Biochemist: Which surface does this minibinder cover? Its target is a peptidase.

Target sequence: MYHPWREARKRSHLWIELVELPDDHRGCIRGNRVIISVDDPQSTRRCTLTHELVHDERRIFPADRVLRAREELRVERIAARRLIALERLVDALVWTRRTEEVAEELWVDVPMLVTLVQSLTDEERAWIDEQLHERGVA

Starting binder: MDEELLDKKFDDMSKEELIEVIDMIQDFSIEFEEALNGKPKKIKTPSDEELLKLLKKPKVRKAFEKYAKELKKEVKKKKKRRKKRRKKR

Here is the predicted structure of the unmutated complex.
Amino acid sequence: MYHPWREARKRSHLWIELVELPDDHRGCIRGNRVIISVDDPQSTRRCTLTHELVHDERRIFPADRVLRAREELRVERIAARRLIALERLVDALVWTRRTEEVAEELWVDVPMLVTLVQSLTDEERAWIDEQLHERGVA
Amino acid sequence: MDEELLDKKFDDMSKEELIEVIDMIQDFSIEFEEALNGKPKKIKTPSDEELLKLLKKPKVRKAFEKYAKELKKEVKKKKKRRKKRRKKR
């Protein structure tokens, strides 16, 4: 299982701050400071930290609003692939198709799960369908 | 997730096993700082060696054991829920 807190510990330049943030604000990175909403559930904080660690690695902060939105989506997709192994997604889908239960099983929030699913290639979707069929679910 | 580690006593865990359980707890380094110093506002990300030194302090060890027990309870609850749904199939 991916451990974002372990990865953060490897990065000696980072400071992590838990702060009260306005509703709908999960966190950000500013220089070497990772800011995380103290009020979010642990699964959401896990997703937020992973997202900011990807920002720390990429260091791409476009001034243009459209390019910034594209970079945010790319960062989120990379984070989703770290947090969610496709084999674990199949394991969760074996016993439930309810989105909230799948997200809870994978220890991510629903937006992160949706990001992962929307990023799947046709080959990956076919592989998942095959795995579910072999398990007698699909 | 290596759930058998949650059944081990603190004194029976290797250094690597202690760090693995800390990682399974996720927010543990943050919860440690709160347990020792009150409400943290800034947390320097401690190294594995620093975490192991902190675990020598009685308050930190008690926090570790508390959160490991809570995690064990949550894992058991998830297993019971999954087993219940498979029986309905």

Structural biologist: It spans an arginine-bearing helix near the target's N terminus, a neighboring strand, and further helices that include an acidic patch. All structures and binding changes here are computed, and none has been checked by measurement.

Biochemist: Call the best binder so far the baseline. Does it gain or lose affinity with the edits K44->I and R81->N?

Structural biologist: Neither, by prediction, so the baseline stays. Binder position 44 gives up a hydrogen bond to the target's S12 backbone and contact with its W15, while position 81 loses a salt bridge to target E104. Neither original side chain seems essential.

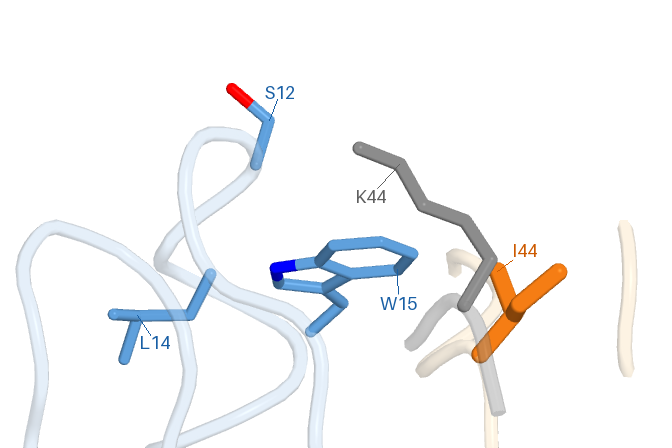
K44->I beside target S12, L14 and W15, with the old side chain gray, the new one orange and target residues blue. Only one of the repeated predictions is pictured each time, with dashes for its possible hydrogen bonds; the text goes by what most predictions agree on, which may be fewer bonds.

Biochemist: Suppose I say I25->Y, D27->L and K44->W impair recognition. True?

Structural biologist: True in the prediction, so they are dropped. Binder D27 normally hydrogen-bonds to target W5 and pairs with target R45, while the binder's I25 backbone bonds to target Q42. This design cannot be placed reliably, leaving its contacts and the culprit unknown.

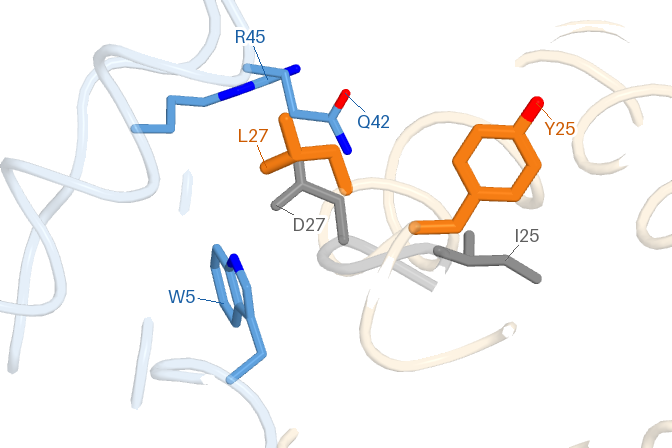
D27->L and I25->Y with target W5, Q42 and R45.

Biochemist: Would D27->N with R81->E tighten or loosen the grip?

Structural biologist: The modelled grip loosens, so the baseline stands. Again there is no trustworthy structure, but both edits remove charges that pair with the target, at R45 and E104. The new glutamate might also repel the acidic patch.

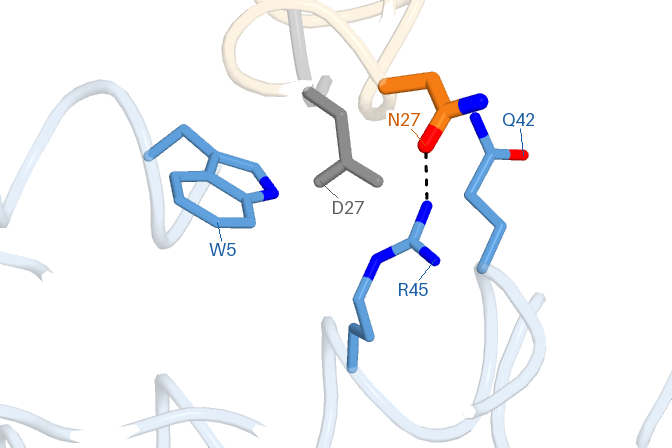
D27->N with target W5, Q42 and R45.

Biochemist: Do I19->L, E33->Q and I43->F make the binder stickier?

Structural biologist: Yes, it is predicted to be stickier, and all three enter the baseline. Binder F43 keeps the backbone hydrogen bond to target I16 and adds packing against the target's W5, I16 and L18, a hydrophobic patch suited to a ring. Binder Q33 also reaches that tryptophan, while position 19 still only grazes target R9. This design alone cannot divide the credit.

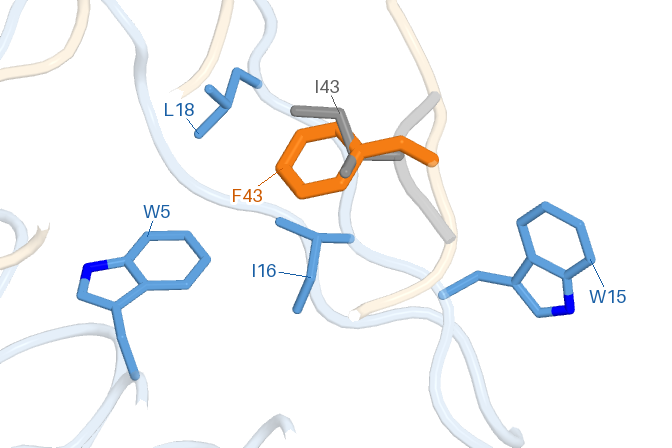
I43->F with target W5, W15, I16 and L18.

Biochemist: Would E34->F and E74->F disrupt binding?

Structural biologist: No, they enhance predicted binding, and both are kept. Neither glutamate has a stable contact. Binder F34 just brushes target L18 and V38, and binder F74 skims target Q42 and W107. Such faint contacts don't explain the gain.

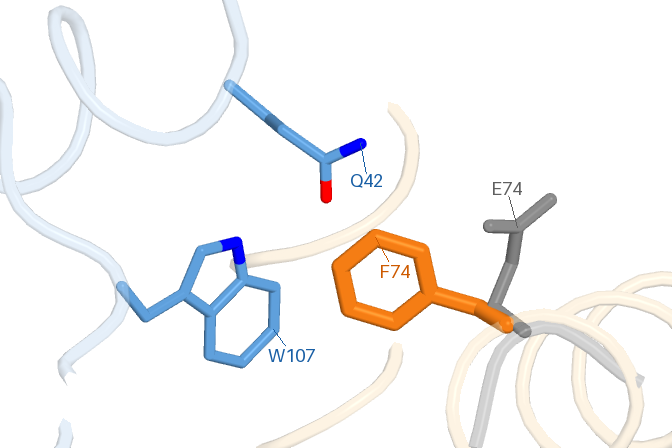
E74->F with target Q42 and W107.

Biochemist: Does it bind better with K44->E?

Structural biologist: No, it is computed to bind far worse, so lysine stays. No reliable arrangement emerges. Since the isoleucine design tolerates losing the contacts with target S12 and W15, I suspect the negative charge is the trouble.

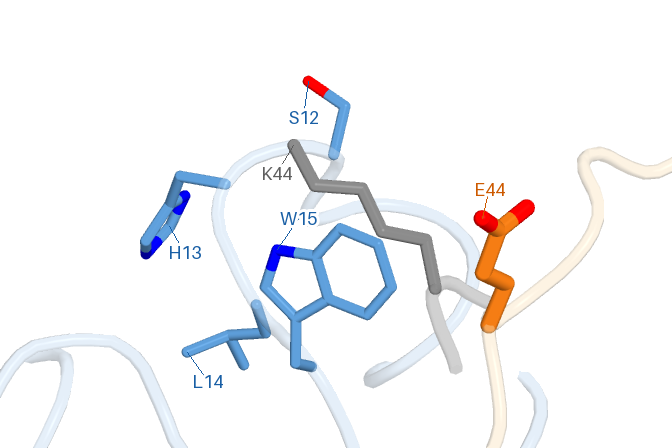
K44->E with target S12, H13, L14 and W15.

Biochemist: Does K78->L gain or lose affinity?

Structural biologist: It gains predicted affinity and joins the baseline. Leucine cannot make lysine's hydrogen bond to the target's E104 backbone, but still rests against that residue, which binder F74 now touches too. Nonpolar packing on the glutamate's carbon atoms may be worth more than the bond.

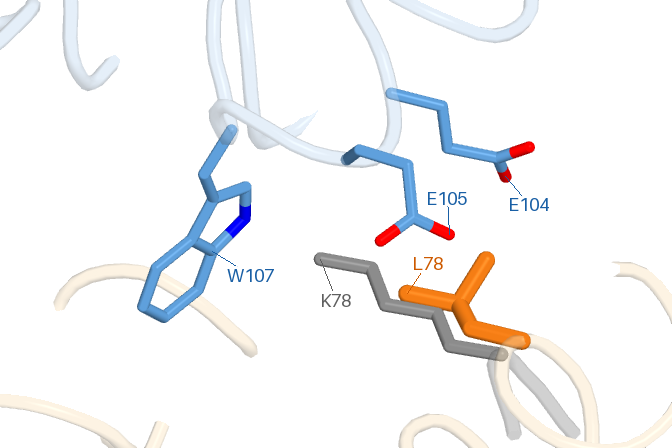
K78->L with target E104, E105 and W107.

Biochemist: R85->W would impair recognition. True?

Structural biologist: Not true; predicted recognition holds steady, and arginine remains. Tryptophan loses the salt bridge to target E101, but removes a like charge near target R98, lies against the target's V94 and W95, and hydrogen-bonds to the latter's backbone. These changes may cancel.

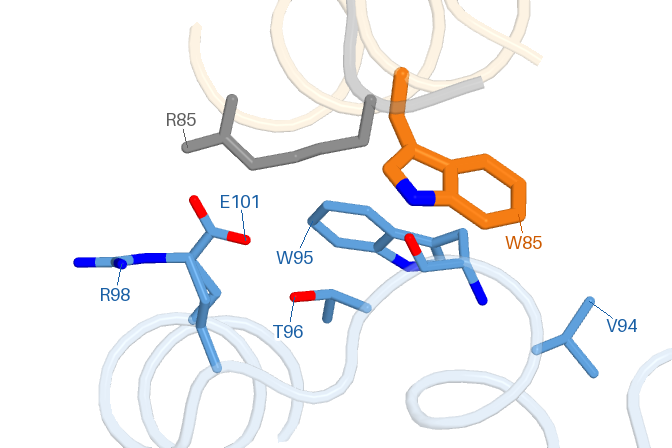
R85->W with target V94, W95, T96, R98 and E101.

Biochemist: Would Q26->F tighten or loosen the grip?

Structural biologist: It is expected to loosen it, so glutamine stays. Both side chains touch target W5, while nearby contacts rearrange, with binder M24 leaving target M1 and binder F28 leaving target Q42. The ring may shift how this helix sits.

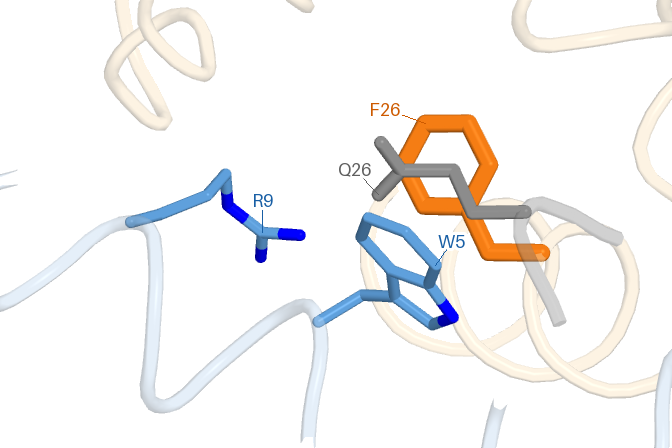
Q26->F with target W5 and R9.

Biochemist: Does L51->D make it stickier?

Structural biologist: No, far less sticky by prediction, and the edit is discarded. Packing against target R9 gives way to a salt bridge with it. Binder D23 and D48 already pair with that arginine in the starting design, so another acid may crowd the charges while sacrificing nonpolar cover.

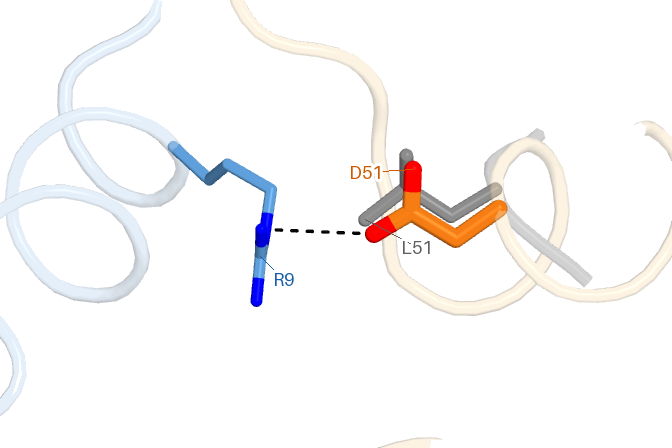
L51->D with target R9.

Biochemist: Would F28->H, I30->L and L78->K disrupt binding?

Structural biologist: Yes, modelled binding is severely disrupted, and none is kept. Binder position 28 largely loses its packing on target Q42 and W107. Position 30 retains target L18 and R45 and adds W5. Restoring binder K78 recovers its hydrogen bond but undoes a favorable edit, which probably explains some of the loss.

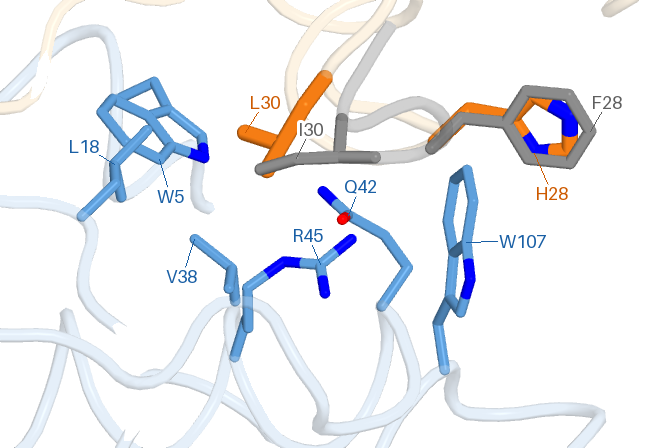
I30->L and F28->H with target W5, L18, V38, Q42, R45 and W107.

Biochemist: Does it bind better with K41->E, K42->E and T45->S?

Structural biologist: No, predicted binding is worse, so the baseline holds. Binder E41 gains a backbone hydrogen bond to target L18. Binder E42 ends the like-charge pairing with target R33 but loses contact with target E17. Threonine touches the target's W5, A8, R9 and I16, whereas serine keeps only R9. Lost packing may be responsible, though no edit is isolated.

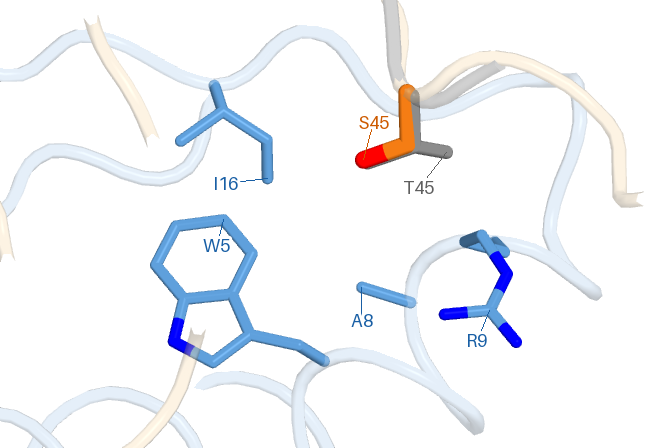
T45->S with target W5, A8, R9 and I16.

Biochemist: Is affinity gained or lost with D23->Q?

Structural biologist: Lost, according to the prediction, so aspartate stays. Glutamine still touches target H3 and R6, but salt bridges to the target's R6 and R9 give way to a hydrogen bond with R9. The negative charge appears to matter.

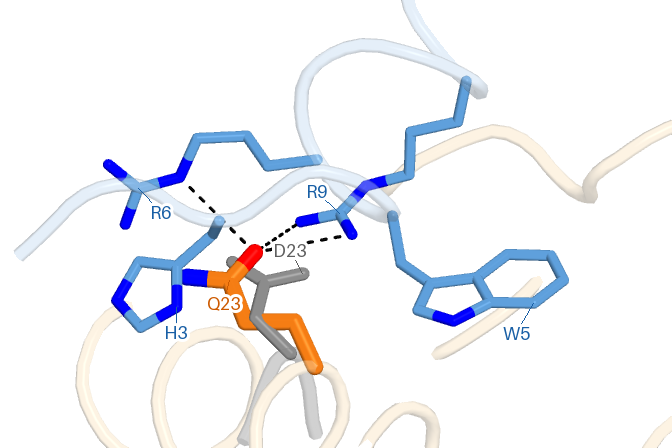
D23->Q with target H3, W5, R6 and R9.

Biochemist: D27->E, Q33->I and R82->K would impair recognition. Is that true?

Structural biologist: No, computed recognition is about the same, and the baseline is unchanged. Binder E27 preserves the salt bridge that aspartate now makes with target R46. Binder K82 still touches target W95 and pairs with target E105, and binder I33 keeps target W5 while losing L18. Conserving the charges probably helps.

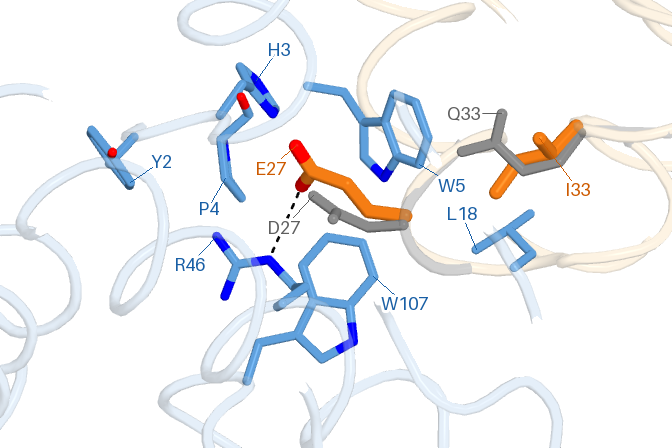
D27->E and Q33->I with target H3, P4, W5, L18, R46 and W107.

Biochemist: Would F43->I tighten or loosen the grip?

Structural biologist: The predicted grip loosens greatly, so phenylalanine remains. Isoleucine keeps the backbone bond to target I16 and contact with target L18, but no longer packs against the target's W5 and I16. This reversal isolates the ring and suggests it contributes to the earlier three-edit gain.

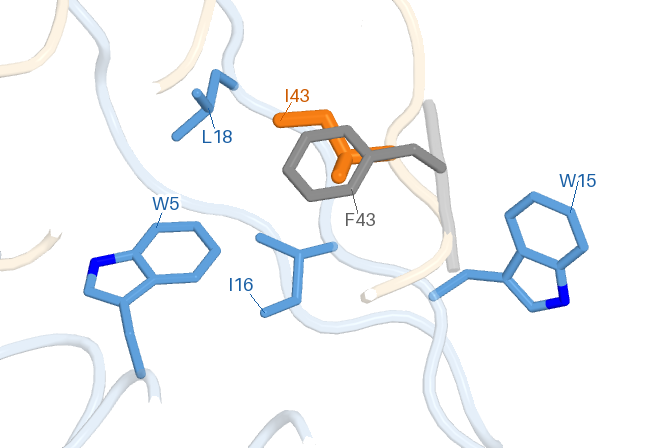
F43->I with target W5, W15, I16 and L18.

Biochemist: Does T45->P make the binder stickier?

Structural biologist: Yes, stickier as modelled, and it becomes the baseline. Proline stays against the target's A8, R9 and I16, although it loses the W5 contact and the hydrogen bond to the A8 backbone. Contacts don't explain the gain; perhaps proline stiffens the loop in a suitable shape.

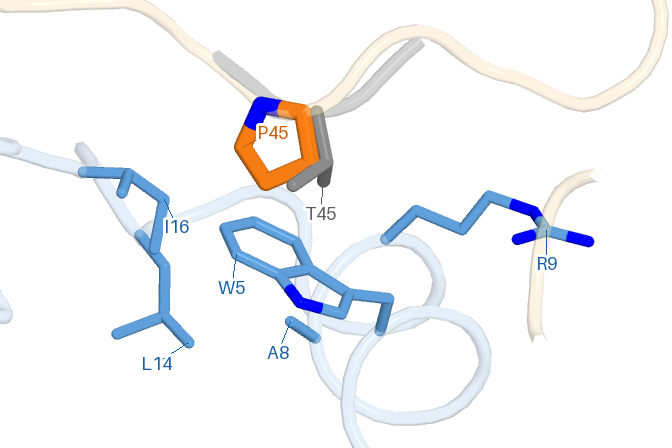
T45->P with target W5, A8, R9, L14 and I16.

Biochemist: Which design is best overall?

Structural biologist: The one carrying I19->L, E33->Q, E34->F, I43->F, T45->P, E74->F and K78->L. It is predicted to bind far better than the start, with a confidently modelled interface.

Its sequence: MDEELLDKKFDDMSKEELLEVIDMIQDFSIEFQFALNGKPKKFKPPSDEELLKLLKKPKVRKAFEKYAKELKKFVKKLKKRRKKRRKKR

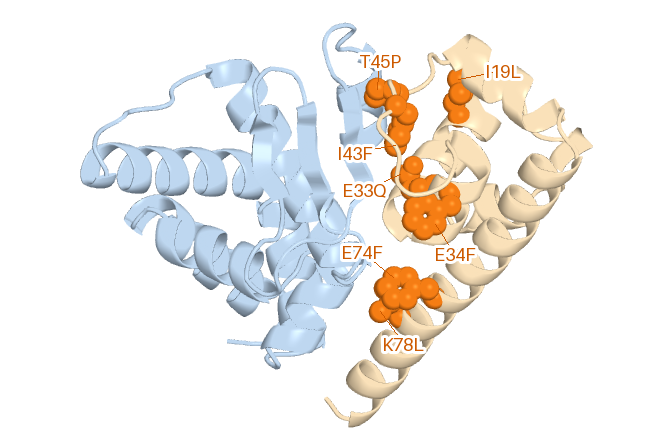
The final complex, with the target pale blue, the binder pale orange and side chains that differ from the start as orange spheres.

Biochemist: So what does this target want from a binder?

Structural biologist: The predictions favor phenylalanine at binder position 43, covering the target's W5, I16 and L18, with proline nearby at 45. Around target R9, they favor an acid at binder position 23 and nonpolar leucine at 51. Leucine at 78 suits target E104. Less certainly, because the evidence comes from combined edits, they favor an acid at binder position 27 and phenylalanines at 28, 34 and 74. Position 85 accepts arginine or tryptophan.

They argue against acids at binder positions 44 and 51, phenylalanine at 26, neutralizing 23, or removing the ring at 43.